Nanobody mutations against a PepSY domain

How does a binder grip a surface where charged side chains, nonpolar patches and exposed backbone lie side by side? That is the problem posed by this site on a PepSY domain-containing protein from Chloroflexota, which spans a helix, a loop and a strand. Each polar group a binder covers gives up water and needs a partner in return, and each nonpolar patch needs a matching shape.

The target sequence, possibly one domain of a larger protein, is: MSDEIKTAEKATVIAHSFIKKYRSFARPVKAIREDDAWLVDIDVGPLAAKIAKVKIDAKTGDILEYTIPA

The starting nanobody is: EVQLVESGGGVVQPGGSLRLSCAASGSSISDFYLYWYRQAAGIERELIATIDHDGDTNYVDSVKGRFTISRDNSENTMYLQMNSLRAEDTGLYYCAAVGIRGGYAVDYWGQGTLVTVSS

A model of the two together, with the target as the first chain:
Amino acid sequence: MSDEIKTAEKATVIAHSFIKKYRSFARPVKAIREDDAWLVDIDVGPLAAKIAKVKIDAKTGDILEYTIPA
Amino acid sequence: EVQLVESGGGVVQPGGSLRLSCAASGSSISDFYLYWYRQAAGIERELIATIDHDGDTNYVDSVKGRFTISRDNSENTMYLQMNSLRAEDTGLYYCAAVGIRGGYAVDYWGQGTLVTVSS
């Protein structure tokens, strides 16, 4: 299975699409690789910054963990 | 890097329509997350519409049903169709593009185009 998520850009697309299921606005902030995971920050606040965080399995693209601020 | 130039602003009566364009150069808009913002005098810049890589669109409630964001990748241009304009829509309208470089977001902004809605 060679569907590994190899770039920050691809990880960001996955996280952005996921977050938009819960928030109408999503603006990427960063995507950092740590071990076998991507840690992606997405700003979901249309006015003040509110950072959602998404952890993605780099090998599968599955969402492992996430937090979305109130 | 990408450079963005807005156009299409002007003076229009309440109930009127305008179509704004955001022409990009230097890079393809298909590589970016794309946004329209507006800023009325004395107020913070407001995000009003988004379009993502899949073409999925979102709007703030104040413009939903009246404004439509779109893009044409072959012309490297994003658009904002504004219908049923109201006095409160008056302001500077900016397009923004966000890309990921080295794991971090980089923002690109146009200079703005003025929309005035007055009777």

All structures here are modeled, so every effect on binding is a prediction rather than a measurement. Residues are numbered sequentially along each chain, not by an antibody scheme. Each design is made from, and compared with, the best one so far, called the reference.

At the start, the binder's CDR3 loop pairs its backbone with target V29 and A31 on the strand. CDR1 reaches both helix and strand, CDR2 meets target H16, K20, S24 and F25, and framework residues touch target F25 and R27.

G103D is predicted to weaken binding to the target. In the reference, G103 of CDR3 makes a backbone-to-backbone hydrogen bond with target A31, whereas the aspartate design cannot be placed reliably. Glycine allows close approach and unusual backbone angles, so a charged side chain may disturb this pairing.

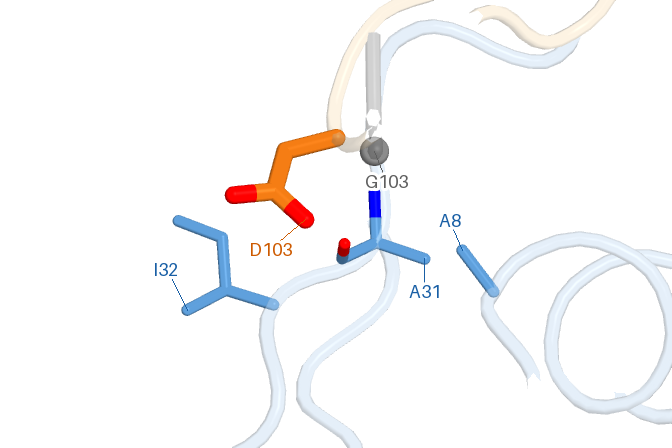
G103D near target A8, A31 and I32, with the old side chain gray, the new one orange and target residues blue. Dashes in these pictures mark polar contacts in a single prediction; the text follows the consensus of the predictions, so the two can differ.

I100R gives a much worse predicted binder. Binder I100, also in CDR3, rests against T12 of the target helix, and with arginine no dependable binding arrangement emerges. Target E9 is nearby and might seem a natural partner, but a long, charged side chain probably fits poorly where a compact nonpolar one sits.

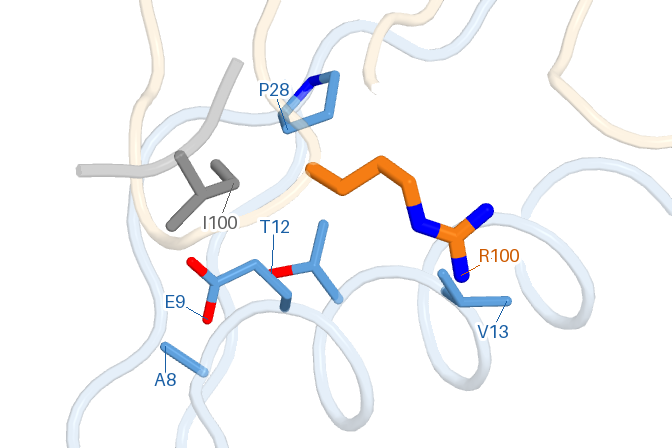
I100R overlaid on the reference pose, with target A8, E9, T12, V13 and P28.

As a variant of the reference, Y59F+I100L is a stronger predicted binder. Binder position 59 in CDR2 only grazes target F25, as either tyrosine or phenylalanine. Binder L100 keeps the contact with target T12 and also lies against target E9. Leucine branches farther from the backbone than isoleucine, which may suit the helix surface, although neither mutation is tested alone. Both carry forward into the new reference.

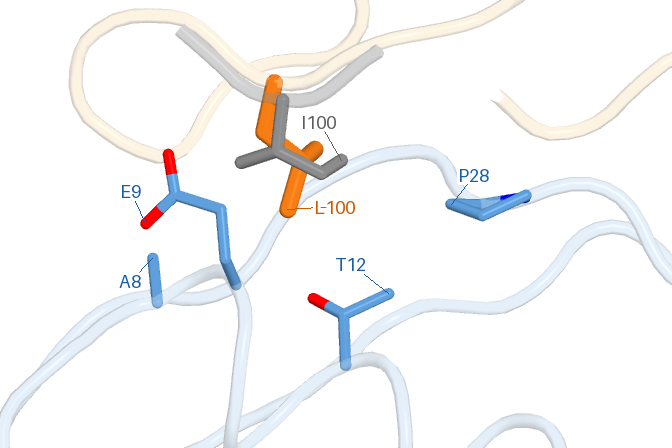
I100L beside target A8, E9, T12 and P28.

With L100F, modeled binding drops sharply. Leucine's fit against target E9 and T12 gives way to an uncertain placement of the binder. Phenylalanine is nonpolar too, so the likely difficulty is the size and rigidity of its ring.

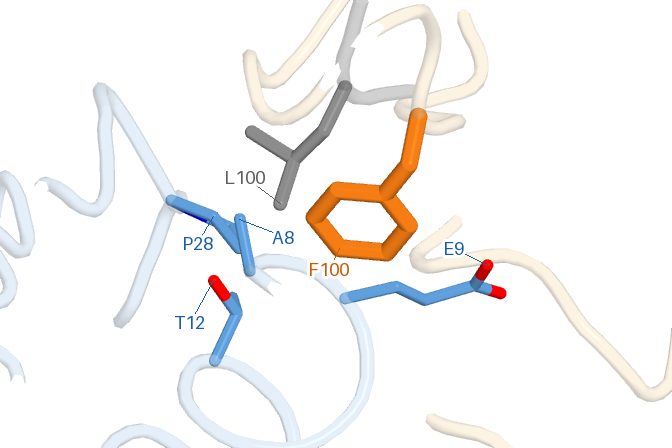
L100F with target A8, E9, T12 and P28.

The predicted outcome of N58Y+L100F is a large loss of binding. In the reference, N58 of CDR2 touches target S24 and binder L100 meets the helix, but this design has no trustworthy pose. Because L100F fares very badly alone, the pair says little about tyrosine at position 58.

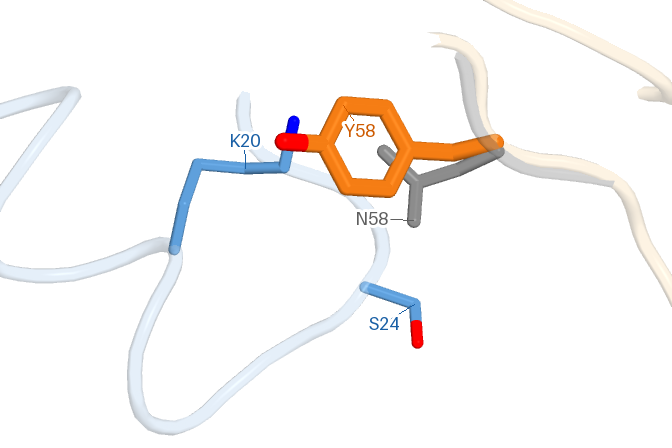
N58Y overlaid on the reference pose, near target K20 and S24.

N58L+D107Y greatly weakens computed binding. It replaces the binder's polar amide beside target S24 with a hydrocarbon, and swaps the CDR3 aspartate that forms a salt bridge with target R27 for a bulky ring. The resulting complex is too uncertain to read, and either mutation could be responsible.

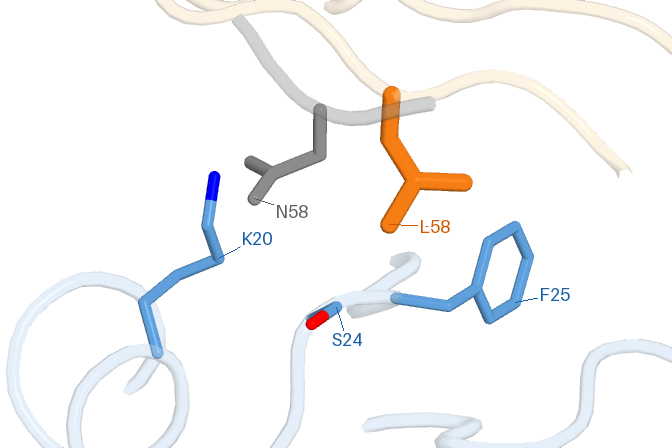
N58L near target K20, S24 and F25.

Y35W+D52E makes a far worse binder in the prediction. In the reference, Y35 of CDR1 hydrogen-bonds to the backbone of target A26 and leans on target R27, while D52 of CDR2 forms a salt bridge with target K20. The mutant docks differently. Binder W35 hydrogen-bonds to target S24 and contacts target S24, F25 and P46. Binder E52 lies against target R23 and S24, hydrogen-bonding to that serine's side chain and backbone. The larger residues may not fit the original arrangement, and the new contacts apparently do not make up for the old.

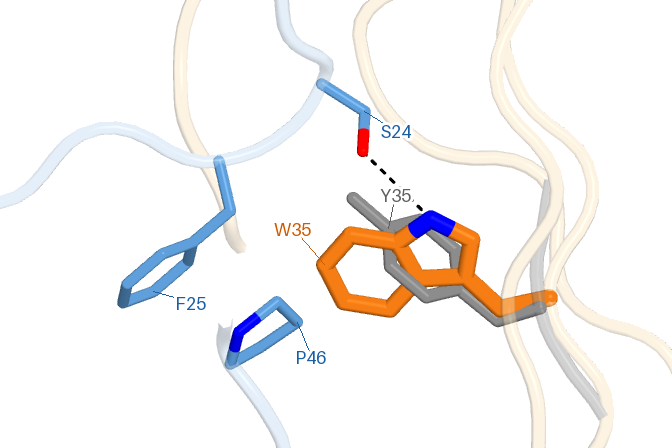
Y35W with target S24, F25 and P46, the old binder overlaid on the new pose.

Relative to the reference, D52F is a much stronger predicted binder. Binder position 52 gives up its salt bridge to target K20, and the new ring lies against both target H16 and K20. Elsewhere, binder Y33 gains a hydrogen bond to the backbone of target V13, binder H53 meets the same valine, and binder Y35 settles against target A26, while binder V98 loses touch with target R27.

A plausible reading is that histidine's ring and lysine's hydrocarbon stem offer a good packing surface, whereas an exposed salt bridge earns little because water competes for both charges. D52F joins Y59F and I100L in the reference.

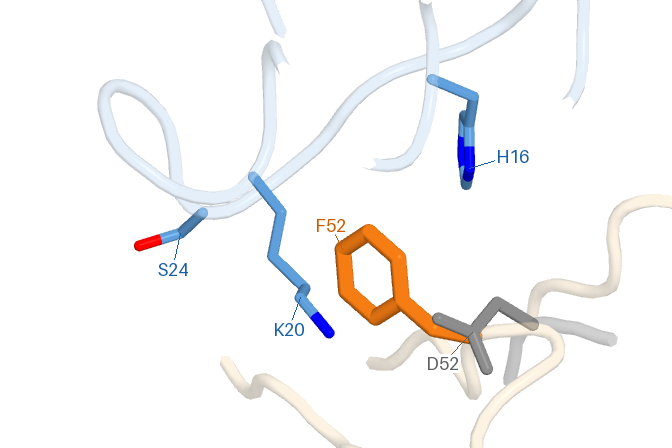
D52F beside target H16, K20 and S24.

With F52M+Y104F, predicted binding falls steeply. The reference sets binder F52 against target H16 and K20, and binder Y104 against target K30 and I32. The mutant has no well-defined position on the target. Both mutations look mild, but one trades a flat ring for a flexible chain and the other removes a hydroxyl, and their effects cannot be separated.

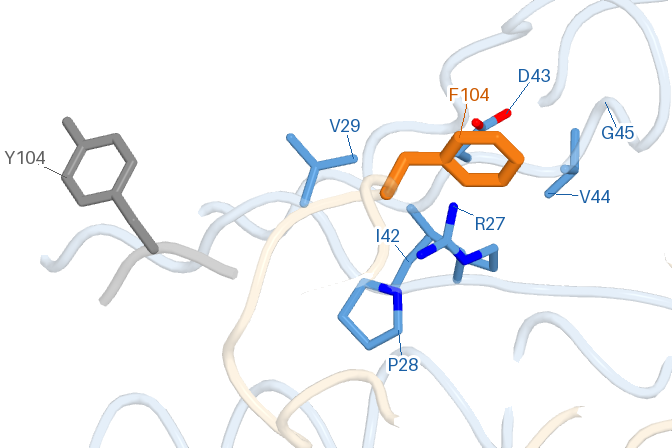
Y104F overlaid on the reference pose, with target R27, P28, V29, I42, D43, V44 and G45.

The computed result of L100N+G103F is a large loss in target engagement, with no reliable pose. Asparagine puts a polar amide where binder L100 rests on target E9 and T12, and phenylalanine adds bulk where binder G103 pairs with target A31. Either could hurt, as both positions have already proved sensitive to single mutations.

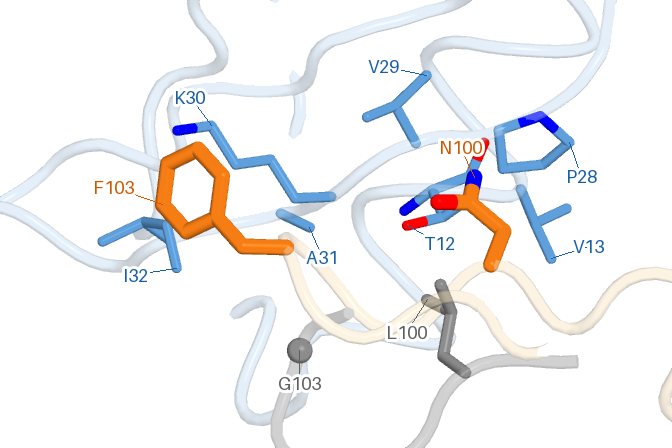
L100N+G103F overlaid on the reference pose, with target T12, V13 and P28 through I32.

Y33F+Y35E is expected to weaken binding severely. Binder Y33 of CDR1 nestles against target T12, H16 and P28 and hydrogen-bonds to the backbone of target V13. Phenylalanine keeps its ring but lacks the hydroxyl. Glutamate removes the ring that binder Y35 lays on target A26 and R27. It could in principle pair with that arginine, but no credible complex appears.

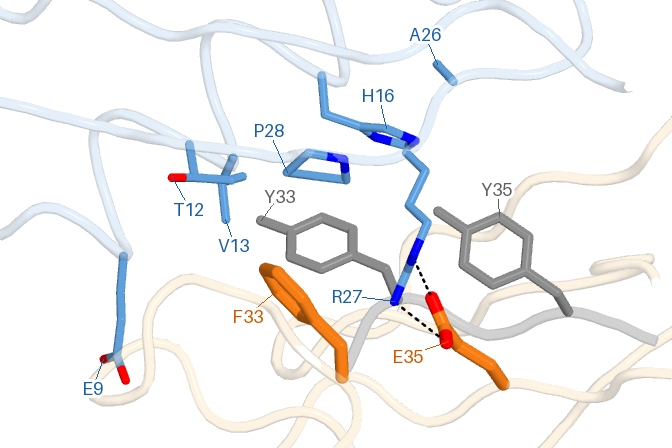
Y33F+Y35E among target E9, T12, V13, H16, A26, R27 and P28.

Y33Q+Y35D yields a much poorer predicted binder. Both binder rings are gone, one from target T12, H16 and P28 and the other from target A26 and R27, and the docking is unresolved. The replacements can still form hydrogen bonds, which suggests that polarity alone cannot stand in for the reach and packing of this tyrosine pair.

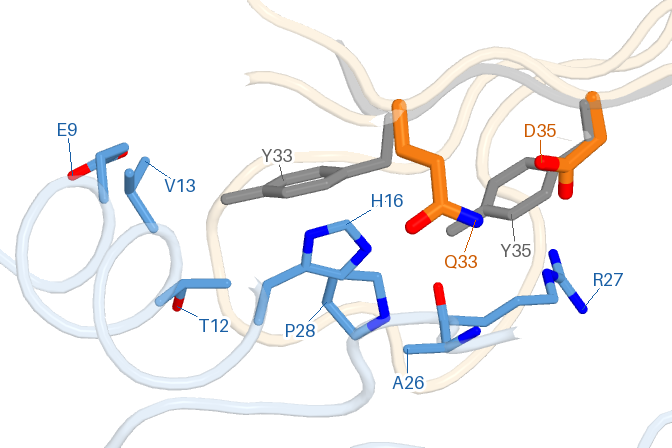
Y33Q+Y35D overlaid on the reference pose, with target E9, T12, V13, H16, A26, R27 and P28.

As a variant of the reference, D31T+F52D is a far weaker modeled binder, and its placement is uncertain. Binder D31 in CDR1 has no consistent target contact to lose, while F52D takes the ring away from target H16 and K20. Since that reverses an earlier large gain, it is the likelier cause, though D31T is not tested alone.

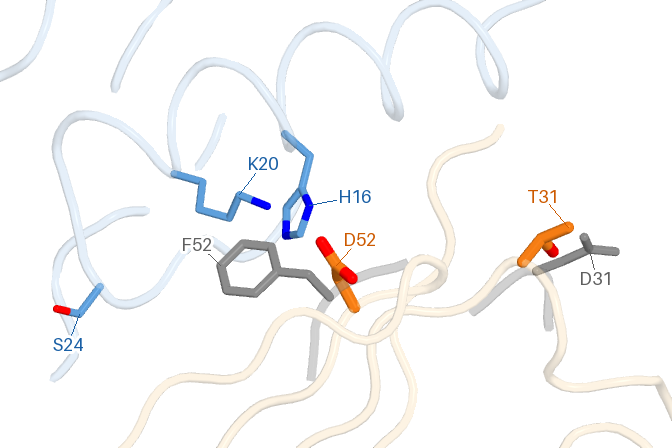
D31T+F52D overlaid on the reference pose, with target H16, K20 and S24.

With Y35W alone, computed binding drops heavily. Binder Y35 both touches target A26 and R27 and hydrogen-bonds to the A26 backbone, whereas tryptophan gives no convincing pose. Its ring is larger and its hydrogen-bond donor sits elsewhere, so this position seems to need tyrosine's particular geometry. That may also account for much of the loss with Y35W+D52E.

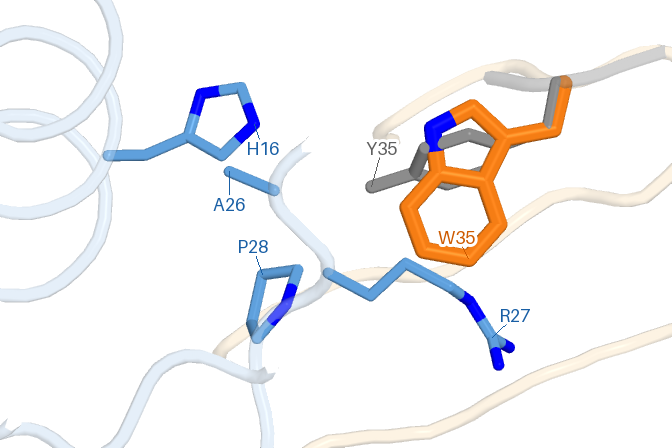
Y35W overlaid on the reference pose, near target H16, A26, R27 and P28.

The predicted outcome of N58S+D107S is an improvement in binding. Binder S58 does what N58 does in the reference, touching target S24 and hydrogen-bonding to its backbone. Binder S107 loses the salt bridge to target R27 and makes no lasting contact in its place. Binder D56 also stops packing against target K20, though the two form a salt bridge in this design.

These contacts do not explain the gain, and neither mutation can take the credit alone. The D107 salt bridge does appear dispensable, so its loss alone probably does not explain the N58L+D107Y result. Both serines enter the reference.

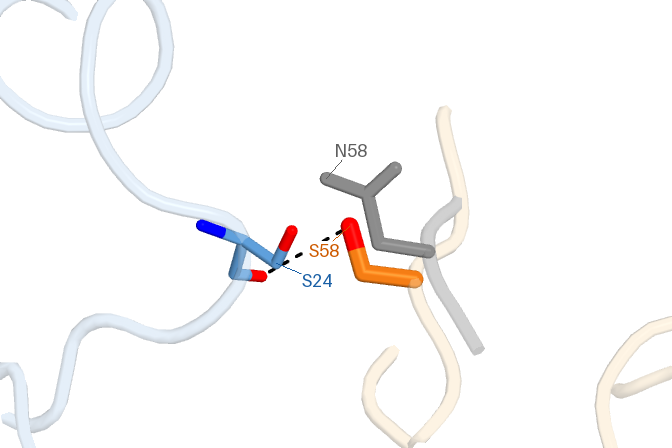
N58S beside target S24.

Y35I+D56W strongly weakens predicted binding and leaves the pose in doubt. Isoleucine cannot supply the side-chain hydrogen bond from binder Y35 to target A26, and tryptophan cannot keep the salt bridge from binder D56 in CDR2 to target K20. Either loss may matter, although every design that replaces Y35 fares badly.

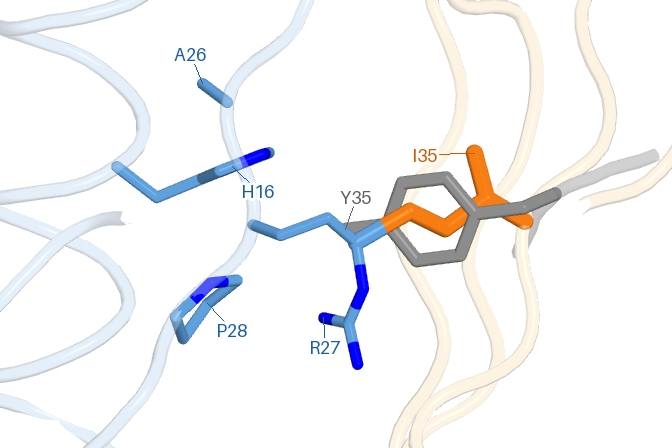
Y35I near target H16, A26, R27 and P28.

The best design overall is D52F+N58S+Y59F+I100L+D107S. It is predicted to bind far better than the starting nanobody, and its interface is modeled with confidence.

Its sequence is: EVQLVESGGGVVQPGGSLRLSCAASGSSISDFYLYWYRQAAGIERELIATIFHDGDTSFVDSVKGRFTISRDNSENTMYLQMNSLRAEDTGLYYCAAVGLRGGYAVSYWGQGTLVTVSS

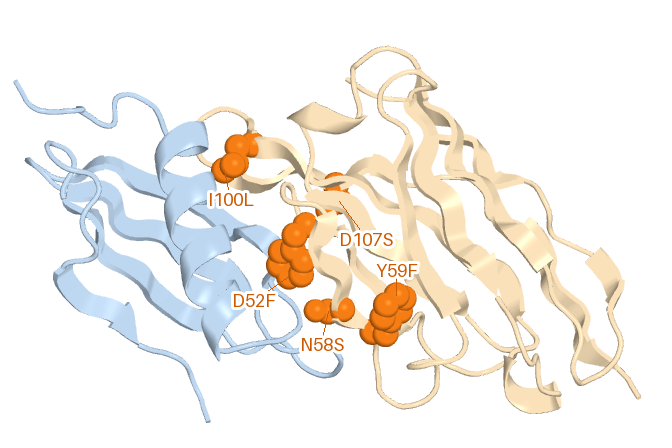
The final complex, with the target pale blue, the binder pale orange and side chains that differ from the start as orange spheres.

Along the target helix, the predictions favor well-fitted nonpolar packing. The clearest case is phenylalanine at binder position 52, against target H16 and K20, with binder D54 and D56 pairing with the lysine's charge. At binder position 100 they favor a medium aliphatic residue such as leucine against target E9 and T12, and disfavor arginine or phenylalanine.

They also favor keeping partners for the target's backbone. Binder Y33 and Y35 combine ring packing with hydrogen bonds to target V13 and A26, with the evidence more direct for Y35. Binder G103 and A105 pair with target A31 and V29, and binder Y104 between them covers target K30 and I32. A small polar residue at binder position 58 suits target S24. Binder Y37 bonds to target R27, and binder L47, T50 and V60 surround target F25, though these positions are untested.

The predictions argue against replacing the CDR1 tyrosines, adding charge or bulk at binder G103, or assuming that every charged target residue calls for an opposite charge. The best design gives up the starting salt bridges at binder positions 52 and 107 while keeping its backbone hydrogen bonds and extending its packing on the helix.